# Fitting a nanobody to an Anaerococcus metallopeptidase

How does a binder grip a surface where oily and charged side chains lie side by side? On this putative neutral zinc metallopeptidase from Anaerococcus tetradius, the site spans helices and loops that mix leucine, methionine and phenylalanine with aspartate, lysine and arginine. Covering nonpolar surface releases water, but any polar group buried along the way needs a partner.

The target sequence: MQLLQRWRSDFTLAYVLAHEVGHHVQNQLGIIKQTSELRKKLSVTDYNRVSVAKELQADYFAGLFAYYLKEKGYLEAGDIEEAMNVASTIGDDRIQEMARRNVYVDSFTHGSSEQIKEAFELGFKYHDINHSMKFFDDL

The starting nanobody: QVQLQESGGGLVQPGGSLRLSCAASGFTLNILFMRWYRQAPGEEREFVAFISRGGKIKNYADSVKGRFTISRDNGKNTLYLQMNSLKPEDTAVYFCVANVVFSGDSWGQGTQVTVSS

Residues are numbered sequentially along each chain, without an antibody numbering scheme. All structures and binding outcomes here are computer predictions, not measurements. Each mutant is built on the baseline, the best design so far, and its substitutions carry forward only if it becomes the new baseline.

## 1. F33Y

The binder's F33, in CDR1, rests against target Q34, T35, L38 and F136. Would F33Y change the predicted binding?

Yes, it becomes far weaker, and the baseline stays. The mutant has no reliable modelled placement on the target. Tyrosine adds only a hydroxyl, so the ring probably occupies a spot with little room for a polar tip.

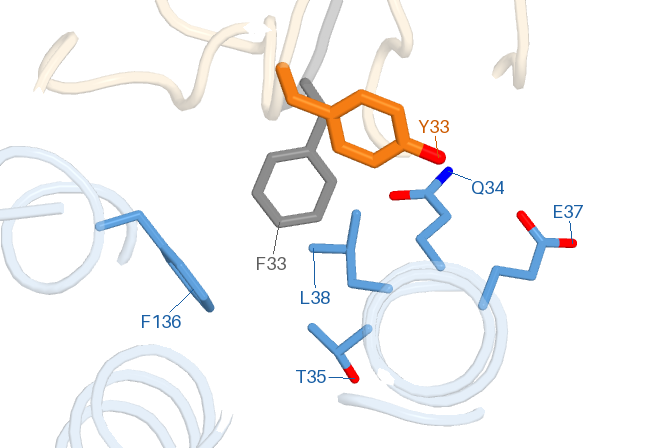
F33Y beside target Q34, T35, L38 and F136, with the old side chain gray, the new one orange and target residues blue. Throughout, dashed lines are the polar contacts of just the one model drawn; the text counts only contacts that most of the models share.

## 2. G54V

In CDR2, the binder's G54 forms a backbone hydrogen bond with target L139. Suppose someone claims that G54V binds about as well as the baseline. True or false?

False; predicted binding is much worse, and no trustworthy complex emerges. Glycine can adopt backbone angles that other residues find costly, so valine may distort this loop or crowd the target.

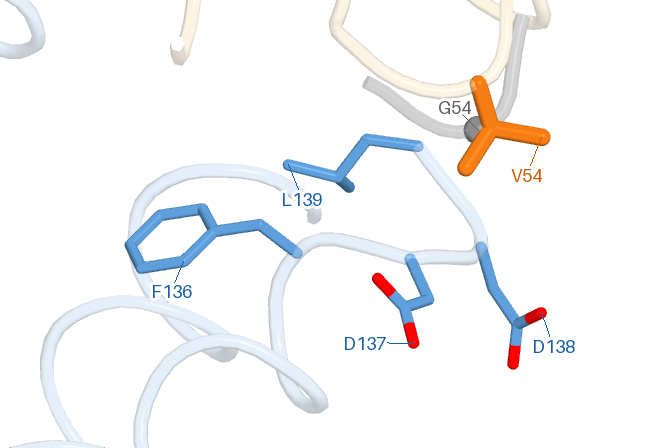
G54V near target F136, D137, D138 and L139.

## 3. N59D

The binder's N59, in CDR2, hydrogen-bonds to the backbone of target K41 and leans on L42. Should we prioritize N59D?

No, predicted binding falls. Aspartate keeps the L42 contact but loses the hydrogen bond. The likely reason is that asparagine's amide can donate a hydrogen to a backbone carbonyl, which a carboxylate cannot do.

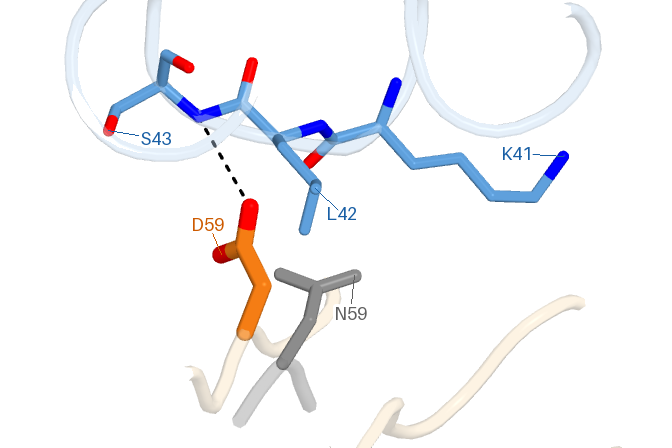
N59D beside target K41, L42 and S43.

## 4. L32I

The binder's L32, in CDR1, lies against target Q34 and F136. True or false: L32I would outperform the baseline?

False, it is predicted to underperform badly, and its position on the target is uncertain. Isoleucine is just as oily as leucine but branches closer to the backbone, which suggests that shape matters here.

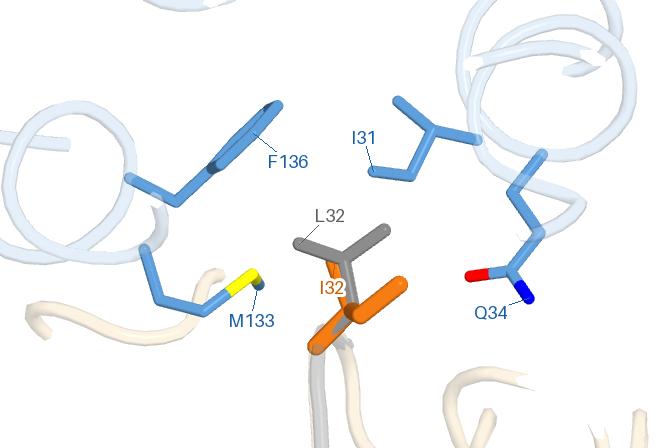
L32I among target I31, Q34, M133 and F136.

## 5. L32R

L32R gives the same binder position, next to target Q34 and F136, a long, positively charged side chain. Is binding better or worse?

Far worse, by prediction, with no dependable docked structure. Arginine probably pays heavily for bringing a charge into largely nonpolar surroundings.

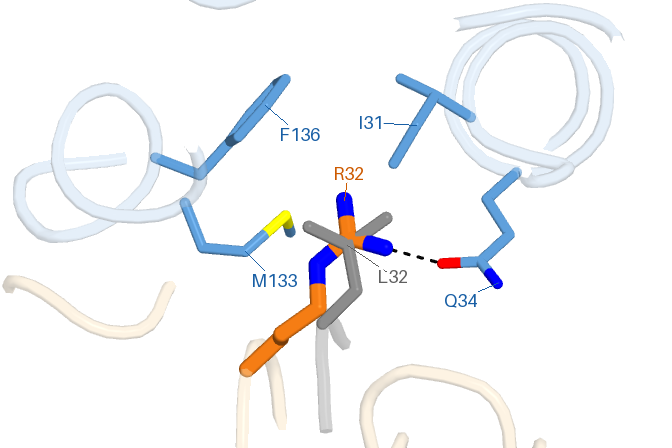
L32R among target I31, Q34, M133 and F136.

## 6. F102G

In CDR3, the binder's F102 touches target L29 and shares a backbone hydrogen bond with it. Would F102G make any difference?

Yes, predicted binding is stronger, and this mutant becomes the baseline. Glycine keeps the hydrogen bond while giving up the ring's contact, and the neighbouring binder V101 now reaches target I31. A smaller, more flexible residue may let the loop settle more favorably.

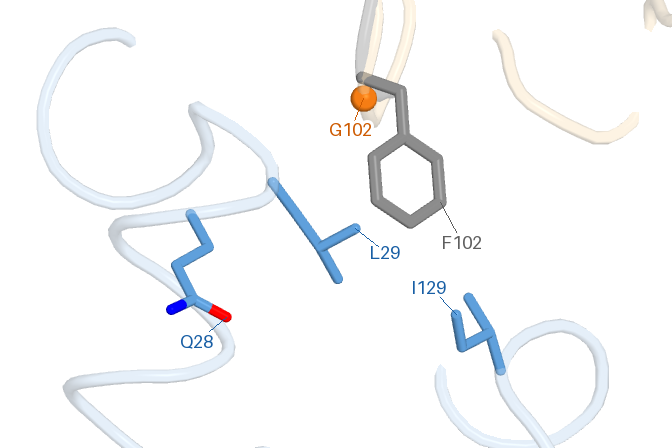
F102G near target Q28, L29 and I129.

## 7. G54M

In the new baseline, the binder's G54 only grazes target F136, D137 and L139. Is it true that G54M would bind about equally well?

No, predicted binding drops steeply, and the complex cannot be placed with confidence. Methionine is flexible and unbranched, so valine's branching was probably not the whole difficulty. The loop may need glycine itself.

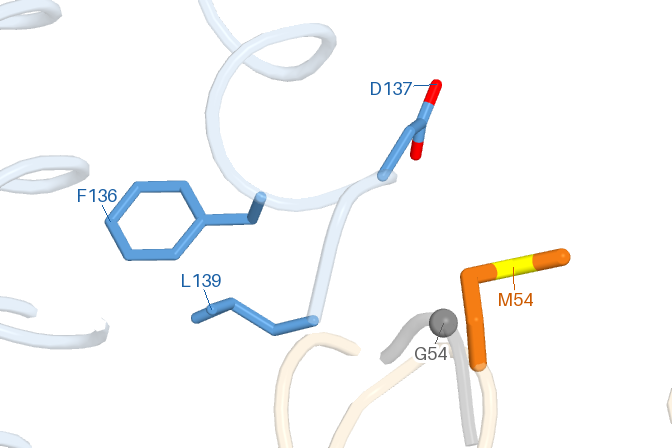
G54M near target F136, D137 and L139.

## 8. L32S

The binder's L32 now nestles among target I31, Q34, M133 and F136. Does L32S, with its small polar side chain, deserve priority?

No, predicted binding falls sharply, and no convincing arrangement is found. Serine would leave much of leucine's space empty. Together with isoleucine and arginine, it points to a need for both leucine's shape and its nonpolar character.

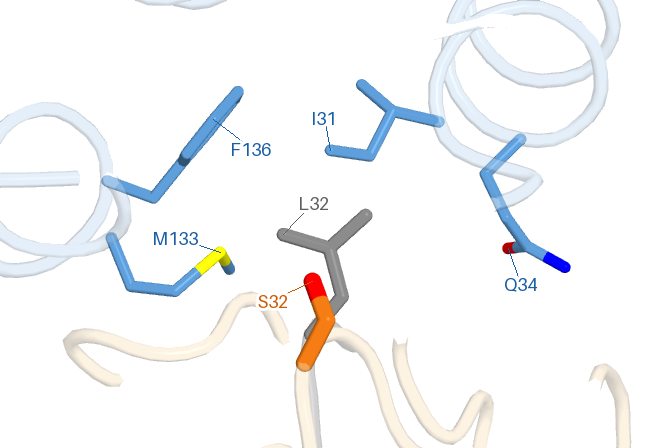
L32S among target I31, Q34, M133 and F136.

## 9. N30L

The binder's N30, in CDR1, makes only glancing contact with target N130. True or false: N30L would beat the baseline?

True, it is predicted to bind better and becomes the new baseline. Leucine brushes target I129, N130 and M133. A nonpolar side chain may suit this edge, though such light contacts do not fully explain the gain.

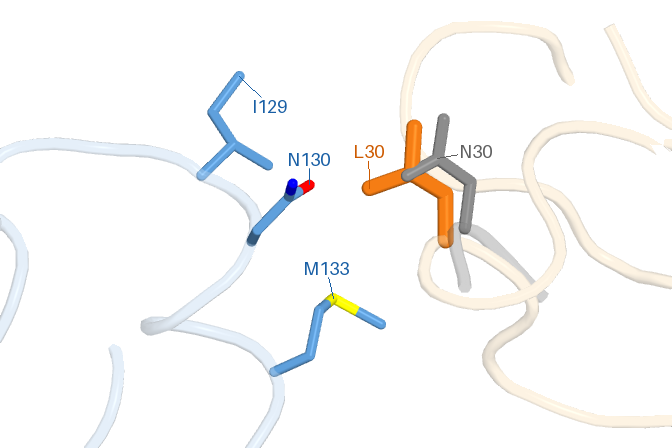
N30L near target I129, N130 and M133.

## 10. G54S and G55F

The binder's G54 and G55, in CDR2, both hydrogen-bond through their backbones to target L139. Do G54S and G55F together leave binding better or worse?

Much worse, as computed, with no well-defined complex. The earlier results at position 54 cast suspicion on the serine, but this pair cannot separate the effects.

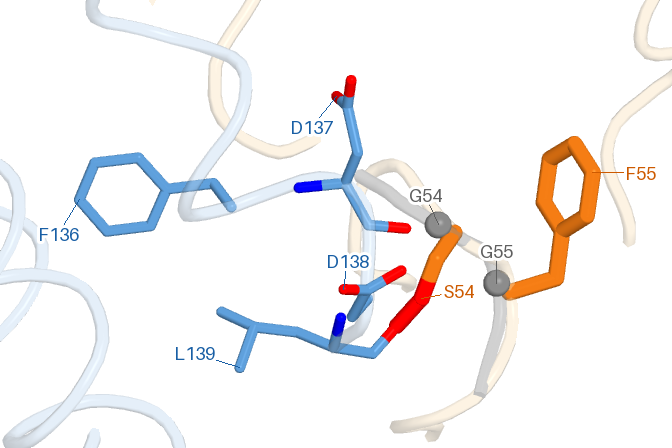
G54S and G55F near target F136, D137, D138 and L139.

## 11. G55Y and N99S

The binder's G55 bonds to the backbone of target L139, while its N99, in CDR3, touches target Q34. Would G55Y with N99S bind any differently?

No, predicted binding is essentially unchanged, so the baseline stays. Both contacts survive. Elsewhere, binder L30 settles against target M133 and binder I57 against target R49, while binder L32 loses target I31 and binder F33 loses target T35 and F136. These shifts may offset each other. Position 55 apparently can hold a ring, at least alongside N99S.

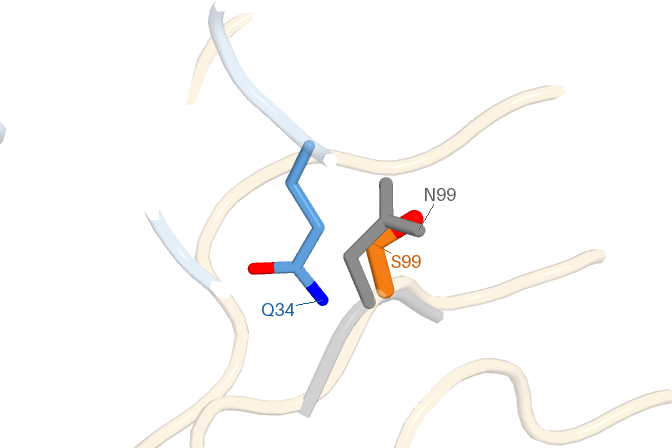
N99S beside target Q34.

## 12. F33Y on the current baseline

The binder's F33 still contacts target Q34, T35, L38 and F136, but the design now carries F102G and N30L. Is it true that F33Y would now match the baseline?

No, it is again predicted to bind far worse. Tyrosine touches target Q34 and hydrogen-bonds to its backbone, but loses T35, L38 and F136. The new bond probably cannot repay the lost nonpolar contact.

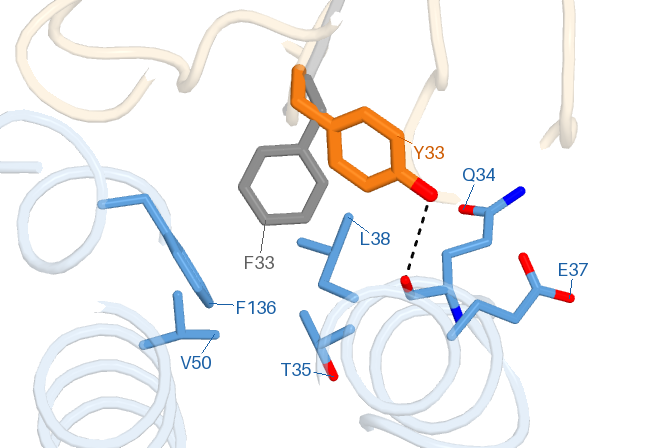
F33Y among target Q34, T35, L38, V50 and F136.

## 13. L29S and S52M

The binder's own L29, in CDR1, only skims target M133. Its S52, in CDR2, touches target L139 and hydrogen-bonds to that residue's backbone. Should we prioritize L29S with S52M?

Yes, predicted binding rises, and both enter the baseline. Binder S29 hydrogen-bonds to target N130, while binder M52 gives up serine's bond and lies against target V50 and L139. Binder L32 loses target I31, and binder F33 loses target T35 and F136. Each new side chain plausibly suits its neighbours, one polar and one oily, but neither can be credited alone.

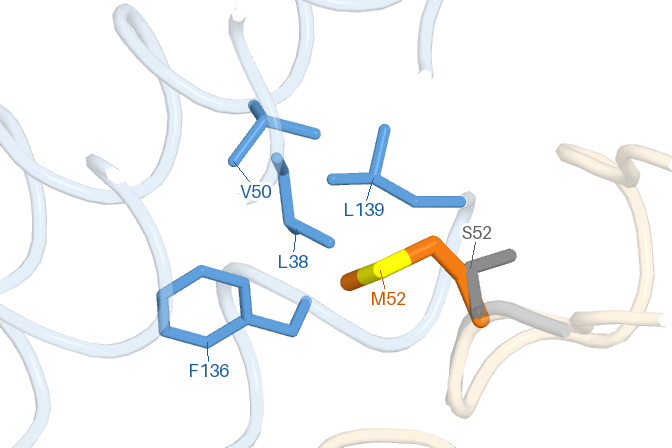
S52M among target L38, V50, F136 and L139.

## 14. D105E

The binder's D105, in CDR3, has no lasting contact with the target. True or false: D105E would outperform the baseline?

False, the two are predicted to tie, and the baseline stays. Glutamate brings its negative charge near target E37. Binder V100 gains a backbone hydrogen bond to target Q34, while binder N99 loses its bond and contact there. That exchange may be roughly even, and any repulsion appears to cost little.

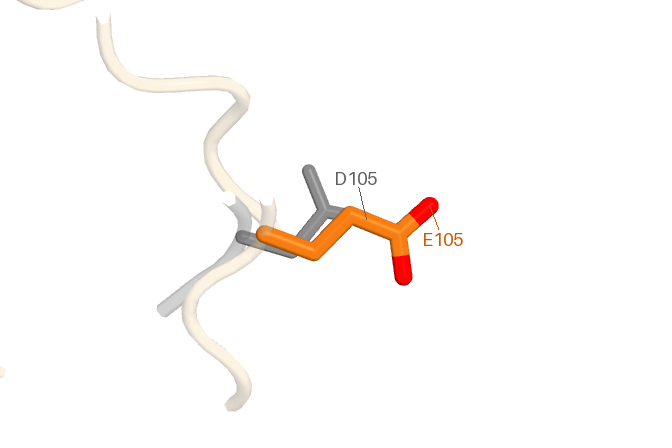
D105E, with no target residue close enough to be drawn.

## 15. F50Y

The binder's F50, in CDR2, covers target L38 and L42. Is binding better or worse with F50Y?

Worse, in the prediction. Tyrosine keeps L42, touches target K41 and bonds to its backbone, but loses L38. Binder L32 also gains contact with target Q34, while binder N99 loses its hydrogen bond there. As at position 33, a hydroxyl may find a partner at the expense of a better nonpolar fit.

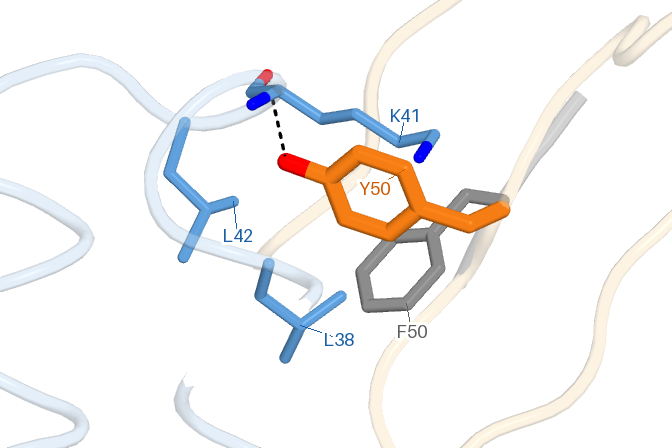
F50Y beside target L38, K41 and L42.

## 16. L32R and G55W

The binder's L32 sits against target M133 and F136, and its G55 hardly meets target L139. Would L32R with G55W alter binding?

Yes, it is predicted to be far weaker. Arginine contacts target I31, M133 and F136 and hydrogen-bonds to T35, while tryptophan makes a backbone bond with target L139. Binder N99 stops packing against target Q34. Burying arginine's charge is the likelier cost, given its earlier result alone, though tryptophan may contribute.

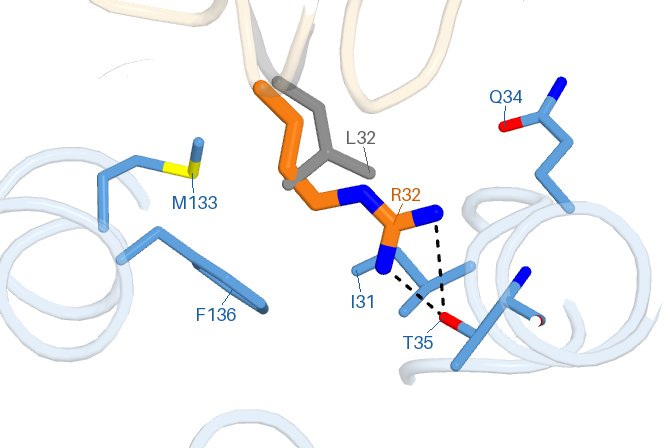
L32R among target I31, Q34, T35, M133 and F136.

## 17. G55H and K56I

In CDR2, the binder's G55 lightly touches target L139, while its K56 rests on L139 and shares a backbone hydrogen bond with it. Is it true that G55H with K56I would bind about as well as the baseline?

No, predicted binding is worse. The contacts are essentially unchanged, so they do not explain the decline. Losing lysine's charge near the target's acidic chain end might matter, but neither substitution is tested alone.

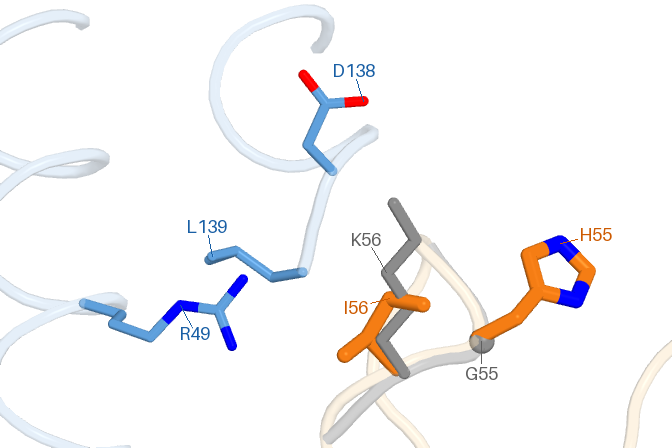
G55H and K56I near target R49, D138 and L139.

## What this target wants

The best design is mutant 13, which carries L29S, N30L, S52M and F102G. It is predicted to bind far better than the starting nanobody, with a confidently modelled interface.

Its sequence: QVQLQESGGGLVQPGGSLRLSCAASGFTSLILFMRWYRQAPGEEREFVAFIMRGGKIKNYADSVKGRFTISRDNGKNTLYLQMNSLKPEDTAVYFCVANVVGSGDSWGQGTQVTVSS

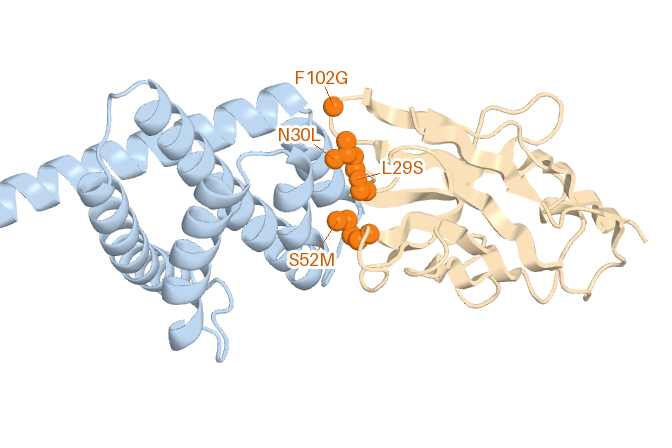
The final complex, with the target pale blue, the binder pale orange and side chains that differ from the start shown as orange spheres.

The predictions favor a closely fitted nonpolar centre: binder L32 against target M133 and F136, binder F33 against target Q34 and L38, and binder F50 against target L38 and L42. Binder M52 and I57 extend this cover toward target L139, and binder V101 meets target L29, I31 and M133.

Around that centre, the favored design pairs its polar groups. Binder N59 bonds to the backbone of target K41, binder S29 to target N130 and binder N99 to target Q34, while binder R53 forms a salt bridge with target D137. The backbones of binder K56 and I57 hold target L139, and that of binder G102 holds target L29.

On the binder, the predictions favor glycine at 54 and 102, leucine at 30, and serine at 29 together with methionine at 52. They argue against replacing leucine at 32, adding a hydroxyl to the rings at 33 or 50, putting aspartate at 59, or combining G55H with K56I. In these models, an extra hydrogen bond does not make up for disturbing the nonpolar centre.